Fitting a nanobody to a Spirochaetota anti-sigma factor antagonist

A lysine sits at the end of a helix on this target, offering a long, greasy stem to lean on and a positive tip to pair with. The target is an anti-sigma factor antagonist from unclassified Spirochaetota, possibly just one domain of it, and the binder is a 122-residue nanobody. All structures and binding effects here come from computer prediction, with nothing measured at the bench.

The target sequence: MEKITIQKAKNLIEIHINGNLNIHSIDLLENKFRDVLSESGLTNTIIVNCEKLDSIDSSGLGMLISLSKQTEKKEIDFYLYGLSRKISALFDISNLDKYFKIISEEEYRSLKE

The starting nanobody: QVQLQESGGGLVQAGGSLRLSCAASGNTFGLSNKGWYRQAPGKEREFVAGIYSNGNTDYADSVKGRFTISRDNAKNTVYLQMNSLKPEDTAVYYCAVEQRPRSGIIRPKMYWGQGTQVTVSS

The predicted pose of the binder on its target:
């Protein structure tokens, strides 16, 4: 299973992070993200799907913050979806639950329609 | 709902200049300009230049230094100044805007103009 996979739909891109996001995998995510942002200019929504994200460390959190800031500059909505209970607790402790727009399953489905 | 009218295209010799305009009308509340795109015969539509709400701009590599995007918010109009035109710039030029819904987690709606032809002869 690939660590980072991309699904594209017209103006929306979904990025799946599978397994661990740490010092050993953040470069792959950044490279994939850079490729996504360099295309066409039509993207207005990015969803980072974390349903298969098993663990994340401070490097991974820092990478997500960096990506969010890049999308803000281009006026692209940036959403996180599917955080496990364990990782949600980590976000709460770090106050990152207030920094990121973390969406519900209902909101996720609405964006994908 | 939202209507976009491009103008300013035409036939010009290589090295010349053109200025494109895109005026928005209709229900224009909440519009965010996305910028200009172009499509040459037999090719896919491509990004040319964009302008964001904060005034920052972005350009395709092929037009950097030659094209300048600007806007007049009072007129709901976006402009593309095209200098040092090349035959490779020949295309139909489209403007695009994005309208964000009032509330909720919903994708913004895109609107396109009908296009204006730019032809650069050698």
């Amino acid at each position: 299973m690939e660590k980072i996979t991309i699904q594209k739909a017209k103006n929306l891109i979904e990025i799946h992070i599978n397994g661990n996001l740490n010092i050993h995998s953040i470069d792959l995510l950044e490279n994939k993200f850079r490729d996504v942002l360099s295309e066409s200019g039509l993207t207005n929504t990015i969803i980072v799907n974390c349903e298969k994200l098993d663990s994340i460390d401070s490097s991974g959190l820092g990478m997500l913050i960096s990506l969010s800031k890049q999308t803000e500059k281009k006026e692209i909505d940036f959403y996180l979806y599917g955080l496990s209970r364990k990782i949600s607790a980590l976000f709460d402790i770090s106050n990152l639950d207030k920094y990121f727009k973390i969406i519900s399953e209902e909101e996720y489905r609405s964006l994908k329609e | 709902q939202v209507q976009l009218q491009e103008s300013g295209g035409g036939l010009v010799q290589a090295g010349g200049s053109l200025r494109l305009s895109c005026a928005a009308s209709g229900n224009t509340f909440g519009l965010s300009n996305k910028g200009w795109y172009r499509q040459a015969p037999g090719k896919e539509r491509e990004f040319v230049a964009g302008i964001y709400s904060n005034g920052n701009t972005d350009y395709a590599d092929s037009v950097k230094g030659r094209f300048t995007i600007s806007r007049d918010n009072a007129k709901n109009t976006v402009y593309l100044q095209m200098n040092s035109l090349k035959p490779e710039d020949t295309a139909v030029y489209y403007c695009a805007v994005e309208q964000r819904p009032r509330s909720g987690i919903i994708r913004p709606k895109m609107y396109w103009g009908q296009g204006t032809q730019v032809t650069v002869s050698s």

Numbering runs sequentially along each chain, with no antibody scheme. That lysine is the target's Lys74, met at the outset by Tyr52 and Asp58 of the binder's CDR2. Framework residues Tyr37 and Trp112 cover the target's Leu42, while CDR3 stretches across its Asn44, Asp77, Tyr79 and Leu111. Substitutions are always in the binder, and each mutant is compared with its parent, the best design so far.

Does K34W/P108Q hurt or help binding? It hurts, the model predicts. In the parent, Lys34 grazes the target's Thr43 and Lys74, and Pro108 rests on its Asn44. The mutant finds no reliable placement. A bulky tryptophan or a CDR3 loosened by losing proline could be responsible.

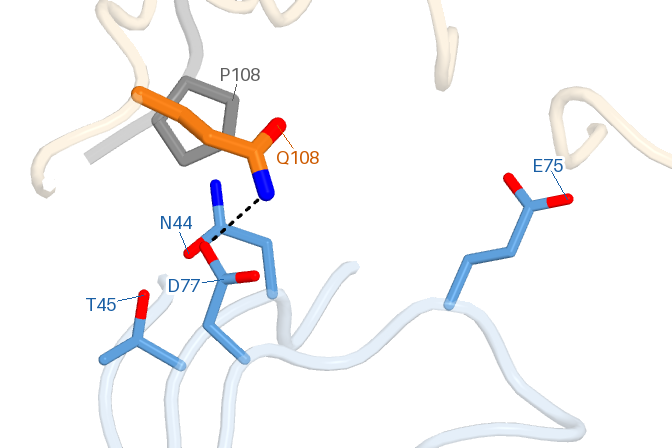
P108Q near the target's Asn44, Thr45, Glu75 and Asp77, with the old side chain gray, the new one orange and target residues blue. In every panel, a dashed line is a polar contact in that particular model; only those that persist from model to model count as bonds in the text.

Does R107V compromise recognition of the target? Yes, predicted recognition suffers. The binder's Arg107 lies on the target's Leu12 and Thr45 and hydrogen bonds to its backbone at Leu111 and Glu113. Valine is short and has no side-chain donors, which may be why the mutant cannot be docked with confidence.

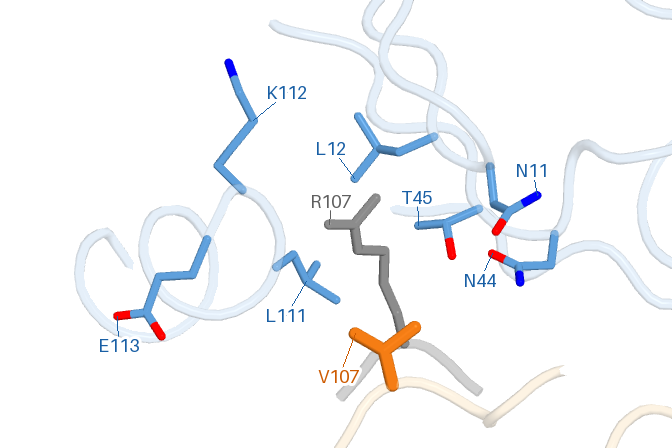
R107V laid onto the parent's pose, near the target's Leu12, Thr45, Leu111 and Glu113.

Is D58Y/E98Q worth synthesizing if the goal is tighter binding? Likely yes, as predicted binding improves. Position 58 trades its salt bridge with the target's Lys74 for a ring packed against that lysine. Position 98 moves its hydrogen bond from the target's Asn44 to the backbone of Leu42. The binder's Ile105 also picks up the target's Ile103, and its Met110 picks up Leu42. Added nonpolar contact may outweigh the lost charge pair, though neither substitution can claim the gain alone. This mutant becomes the parent.

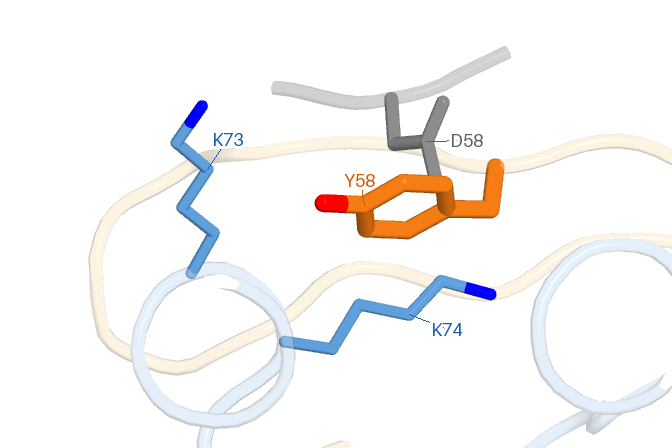
D58Y beside the target's Lys73 and Lys74.

Is it true that I105V would leave binding unaffected? No, it is expected to drop. The binder's Ile105 nestles among the target's Tyr79, Ile103, Glu107 and Leu111, and with valine the model settles on no convincing complex. In this parent, one methyl group seems to matter for filling that mostly hydrophobic patch.

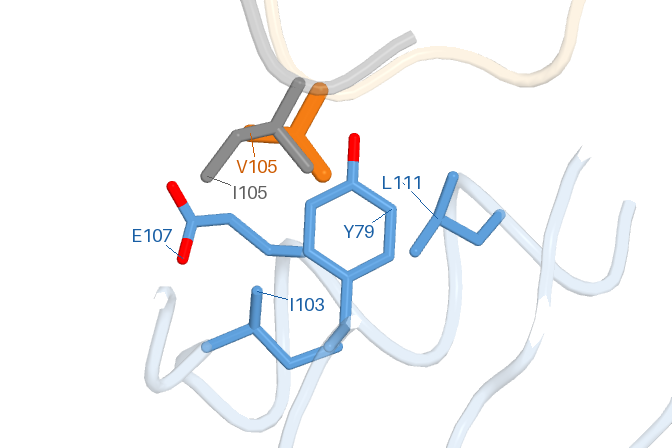
I105V among the target's Tyr79, Ile103, Glu107 and Leu111.

Weaker or stronger: the binder with N56D/I105V/P108R? Much stronger, by prediction, and in a shifted pose. Asp56 replaces a hydrogen bond to the backbone of the target's Lys73 with a salt bridge to Lys74. Arg108 keeps proline's contact with the target's Asn44, hydrogen bonds to the backbone of Asn44 and Glu75, and pairs with Asp77. Val105 only brushes the target's Asp77 and Tyr79. Elsewhere, the binder's Ser32 reaches Glu75 and its Tyr52 reaches Ile76, though its Phe47 leaves Leu42.

Since I105V alone loses ground, the new charge pairs are the likelier source of the gain, but neither is tested singly. All three substitutions carry forward.

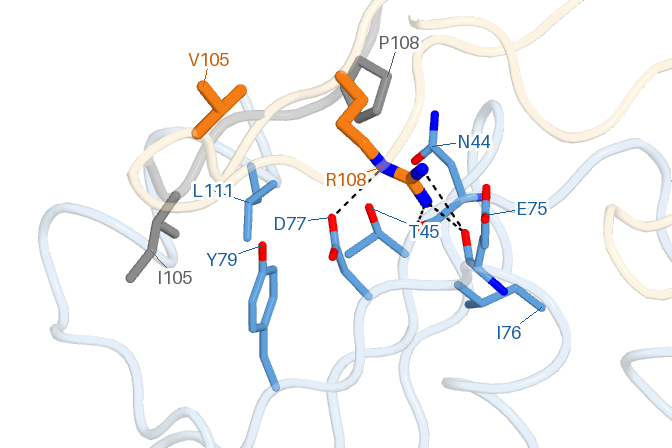
P108R and I105V with the target's Asn44, Glu75, Asp77 and Tyr79.

Does Q98Y/R107F help or hurt? In the model, it hurts. Tyr98 keeps glutamine's contact with the target's Asn44 and hydrogen bonds to Asp77, but leaves Leu42. Phe107 skims the target's Leu111, where arginine packs and also bonds to the backbone of Ser110. The pose shifts and the binder's Tyr37 loses Leu42 too, suggesting that the new polar contacts do not repay the loosened grip.

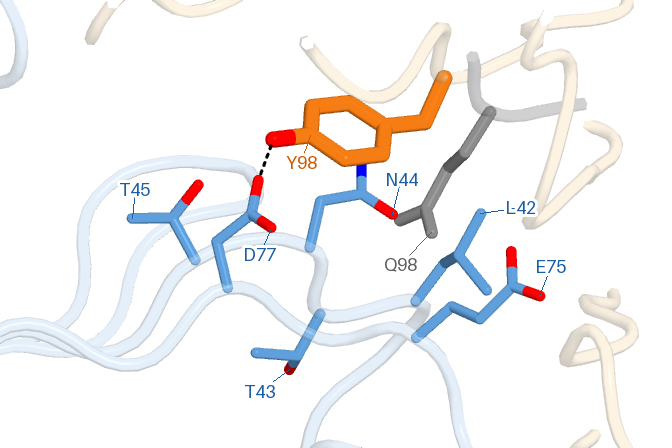
Q98Y near the target's Leu42, Asn44 and Asp77.

Does G35M/Y52T compromise recognition? Yes, predicted recognition falls sharply, with no dependable pose. Threonine cannot match the spread of the binder's Tyr52 over the target's Lys74 and Ile76. Methionine might also crowd the spot where Gly35 just meets the target's Leu42.

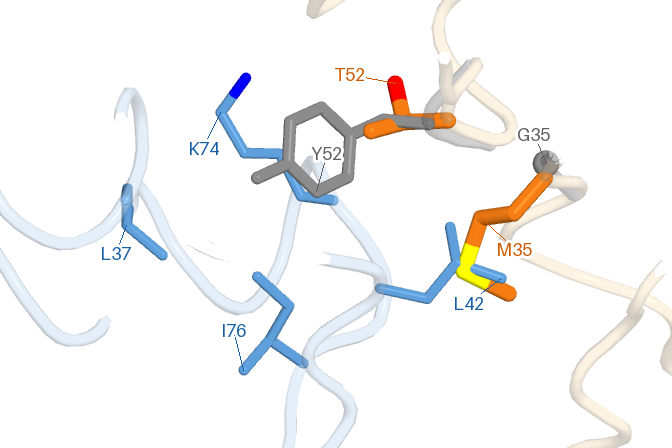
Y52T and G35M laid onto the parent's pose, with the target's Leu37, Leu42, Lys74 and Ile76.

Is N54S worth making for tighter binding? No, it is predicted to bind far worse. The binder's Asn54 leans on the target's Lys73, which the shorter serine hardly reaches. The binder's Ser53 also loses its hydrogen bond to the Lys74 backbone, and its Tyr58 stops packing on Gly41. Asparagine may therefore steady CDR2 beyond its own contact.

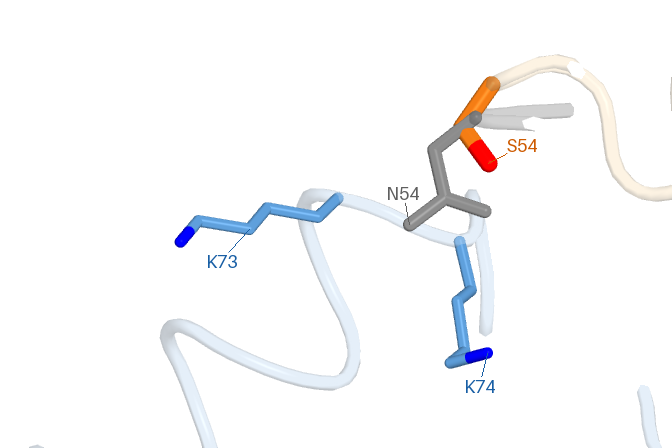
N54S beside the target's Lys73 and Lys74.

Would G35A leave binding unaffected? Yes, computed binding is essentially unchanged. Alanine's methyl turns glycine's glancing contact with the target's Leu42 into real packing. There appears to be room for it but little reward, and the parent keeps Gly35.

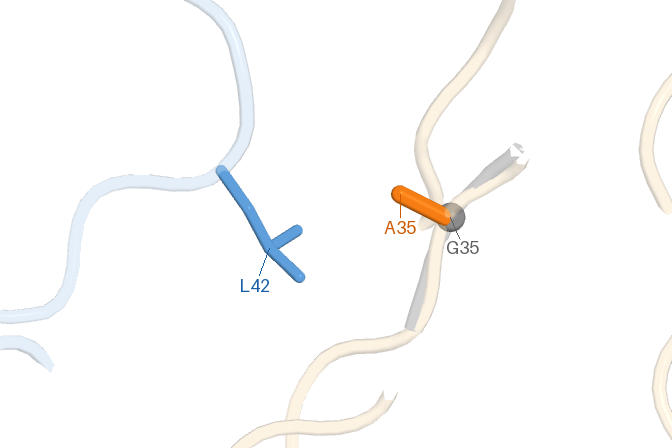
G35A next to the target's Leu42.

Is the binder weaker or stronger with G35R/I106Y? Weaker, the model suggests. Arg35 gains a hydrogen bond to the backbone of the target's Gly41. Tyr106, however, makes only faint contact, whereas Ile106 packs on the target's Tyr79, Glu107 and Leu111 and bonds to Tyr79 through its own backbone. The pose moves, and the binder's Ser32, Asn33 and Tyr37 lose hydrogen bonds. Either larger side chain could be pushing it out of register.

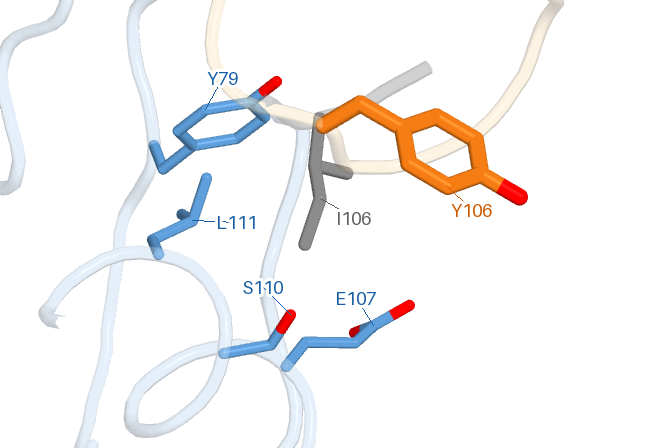
I106Y with the target's Tyr79, Glu107, Ser110 and Leu111.

Does N54A/D56P/Y59N hurt or help? It hurts predicted binding badly. Ala54 gives up the target's Lys73 for a light touch on Glu75, Pro56 forfeits the salt bridge to Lys74, and Asn59 loses tyrosine's marginal contact with Ser38. The binder's Tyr52 also comes off Ile76. Despite gains elsewhere, CDR2 seems to need its hold on the lysines, consistent with N54S.

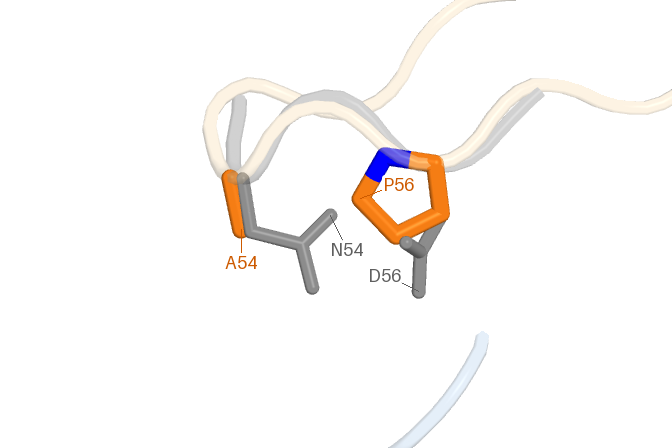
N54A and D56P, with the parent laid onto the mutant's pose and no target residue close enough to draw.

Is recognition compromised by D56N/I106G/R108P? Yes, severely, according to the prediction. Asn56 has no lasting contact in place of the salt bridge to the target's Lys74. Pro108 still rests on Asn44 but cannot supply arginine's hydrogen bonds or pair with Asp77, and Gly106 has little hold near Tyr79. In the shifted pose, the binder's Arg100 takes over Asp77, apparently without making up the difference. The result fits the idea that the reverted charges matter, although I106G clouds the test.

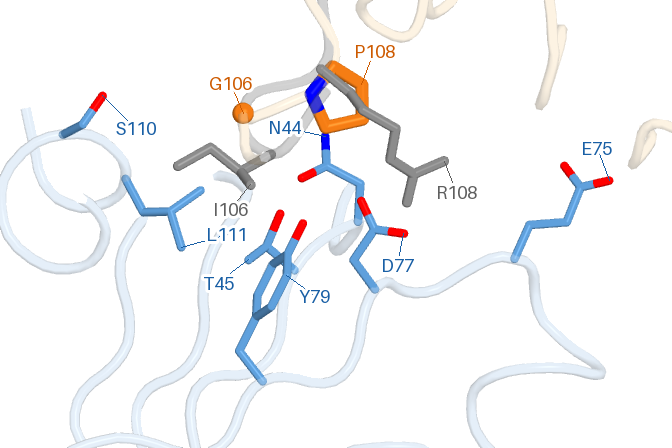
R108P and I106G near the target's Asn44, Glu75, Asp77 and Tyr79.

Is N33D worth synthesizing for a tighter grip? No, predicted binding is far worse, and no credible pose emerges. The binder's Asn33 hydrogen bonds to the backbone of the target's Lys74. Aspartate is nearly the same shape, but it cannot donate from its side chain and brings a negative charge near the target's Glu75. Either could explain the loss.

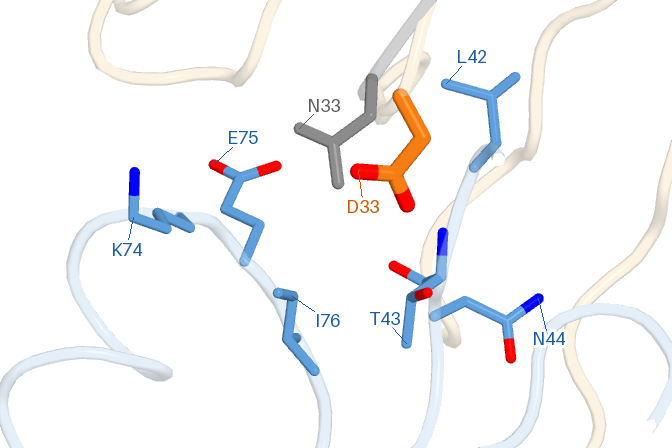
N33D laid onto the parent's pose, near the target's Lys74, Glu75 and Ile76.

Is it true that Y52E/R108Q/M110S would leave binding as it is? No, the model predicts a steep drop and cannot place the binder reliably. The mutant removes the ring on the target's Lys74 and Ile76, the charge facing Asp77, and the methionine on Leu42. Glutamate could in principle pair with Lys74, but there is no sign of a rescue.

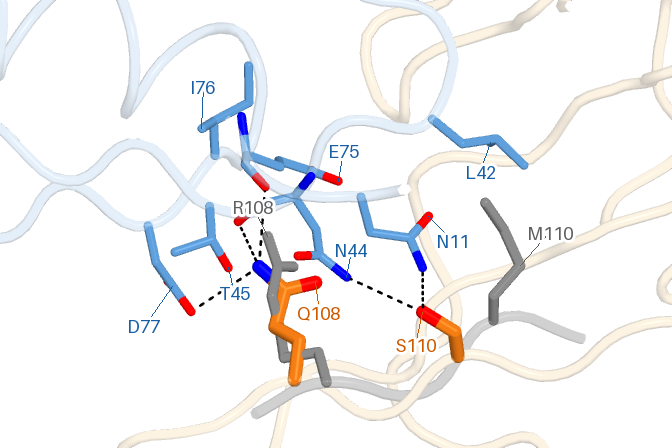
R108Q and M110S with the target's Leu42, Asn44, Glu75 and Asp77.

Weaker or stronger with S53L/D56N/R100Y? Much weaker, in the prediction, with the docking left uncertain. In the parent, Ser53 bonds to the backbone of the target's Lys74, Asp56 pairs with that lysine's tip, and Arg100 pairs with Glu75. The mutant neutralizes both charges and puts leucine where a small polar residue fits, so the blame may be shared.

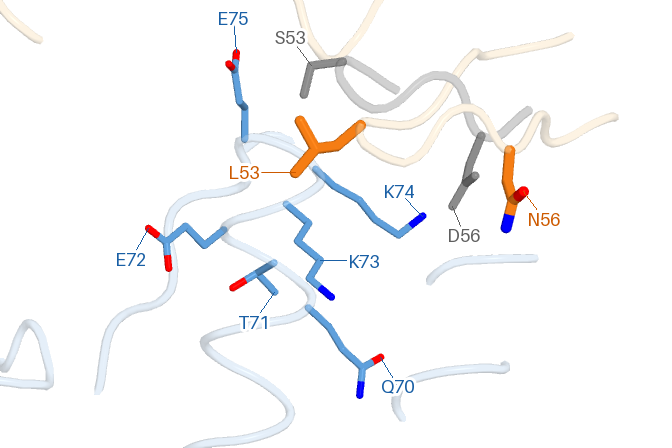
S53L and D56N laid onto the parent's pose, beside the target's Lys73, Lys74 and Glu75.

Does G35I/Y52A/M110S help or hurt? It hurts modelled binding greatly, leaving no well-defined complex. Ala52 strips the aromatic cover from the target's Lys74 and Ile76, while Ser110 removes methionine's packing on Leu42. Isoleucine at 35 adds bulk near that leucine but does not appear to compensate.

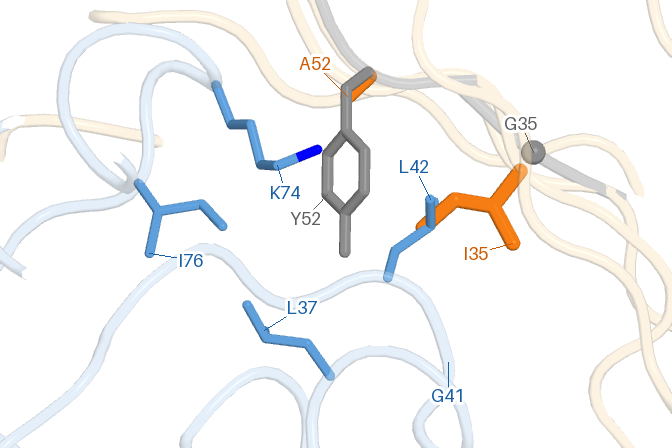
Y52A and G35I laid onto the parent's pose, with the target's Leu37, Leu42, Lys74 and Ile76.

Does S32N/N33Y/S53K compromise recognition? Yes, predicted recognition is much poorer, and the model finds no pose it trusts. In the parent, Ser32 hydrogen bonds to the target's Glu75, while Asn33 and Ser53 bond to the backbone of Lys74. All three replacements are larger, and they probably disrupt this close polar fit.

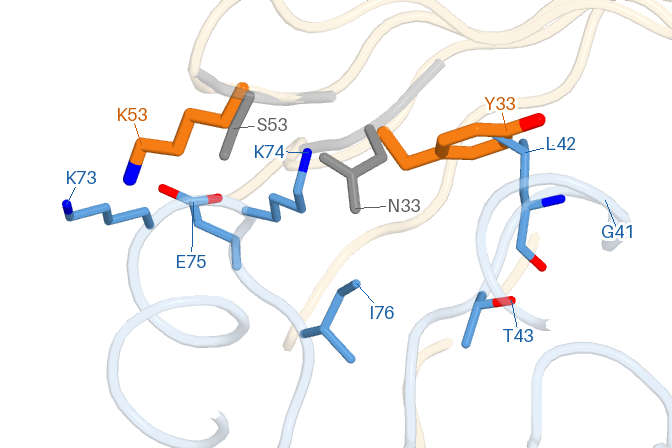
S53K and N33Y laid onto the parent's pose, near the target's Lys73, Lys74 and Glu75.

Is Y52L/A96G worth making if tighter binding is the aim? No, it is expected to bind far worse, and its placement is unresolved. Leucine stays hydrophobic but lacks the flat face that Tyr52 presents to the target's Lys74 and Ile76. Ala96 only grazes the target's Leu42, although glycine there could loosen the base of CDR3.

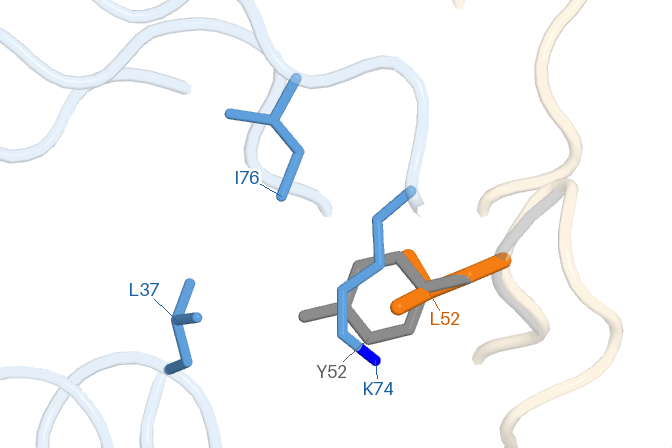
Y52L laid onto the parent's pose, with the target's Leu37, Lys74 and Ile76.

Would I106S leave binding unaffected? No, predicted binding rises. Serine only skims the target's Tyr79 and Leu111, giving up isoleucine's packing and backbone hydrogen bond, so the local contacts do not explain the gain. Farther away, the binder's Tyr52 gains packing on the target's Leu42 and a bond to the Thr43 backbone, while its Tyr58 moves from Gly41 to Ser38 and its Tyr37 stops packing on Leu42. Perhaps serine lets the interface resettle. The substitution is kept.

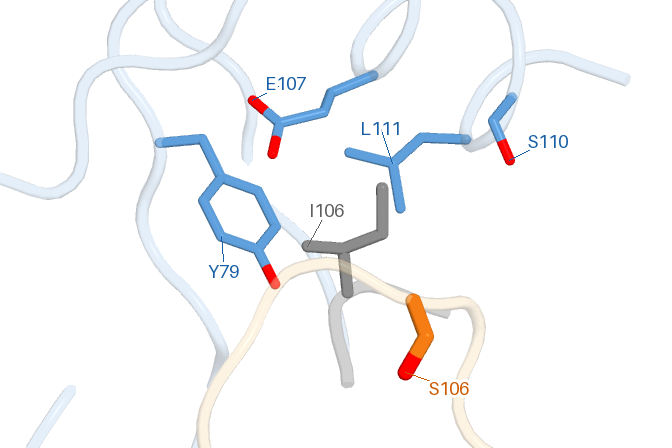
I106S with the target's Tyr79, Glu107, Ser110 and Leu111.

That mutant is the best design overall. It carries N56D/D58Y/E98Q/I105V/I106S/P108R, has a confidently modelled interface, and is predicted to bind far better than the starting nanobody.

Its sequence: QVQLQESGGGLVQAGGSLRLSCAASGNTFGLSNKGWYRQAPGKEREFVAGIYSNGDTYYADSVKGRFTISRDNAKNTVYLQMNSLKPEDTAVYYCAVQQRPRSGVSRRKMYWGQGTQVTVSS

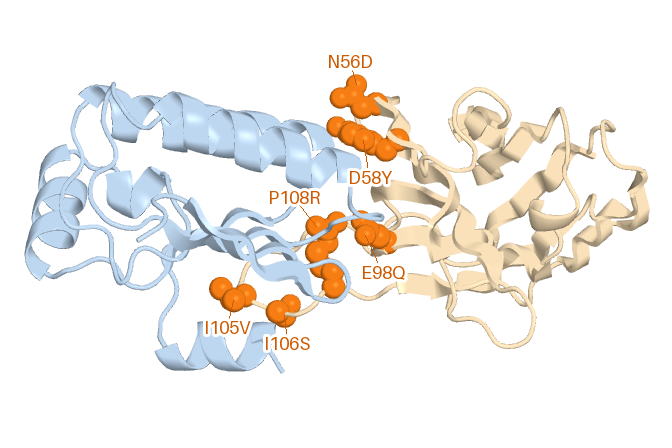
The whole final complex, with the target pale blue, the binder pale orange and side chains that differ from the start as orange spheres.

So what does this target want? The predictions favor a close fit around its Lys73, Lys74 and Glu75. The binder supplies an acid at 56 for Lys74, tyrosine at 52 to cover Leu42, Lys74 and Ile76, and tyrosine at 58 to lie on Leu37 and Ser38 while bonding to Lys74. Compact, neutral, polar residues at 32, 33, 53 and 54 complete the fit, with the clearest evidence for Asn33 and Asn54, each tested alone.

In CDR3, the predictions favor Arg108 for the target's Asp77 and nearby backbone, Gln98 against its Leu42 and Asn44, and Arg107 along its Leu111. Position 105 suits a branched hydrophobic residue: in the final design, valine fills the patch formed by the target's Tyr79, Ile103, Glu107 and Leu111, though it fares worse than isoleucine in an earlier parent. Serine is preferred to isoleucine at 106.

The predictions argue against an acid at 33, a shorter side chain at 54 and valine at 107. They also disfavor replacing Tyr52, removing the charges at 56 and 108, or going larger than alanine at 35, although those warnings rest on mutants with several substitutions at once.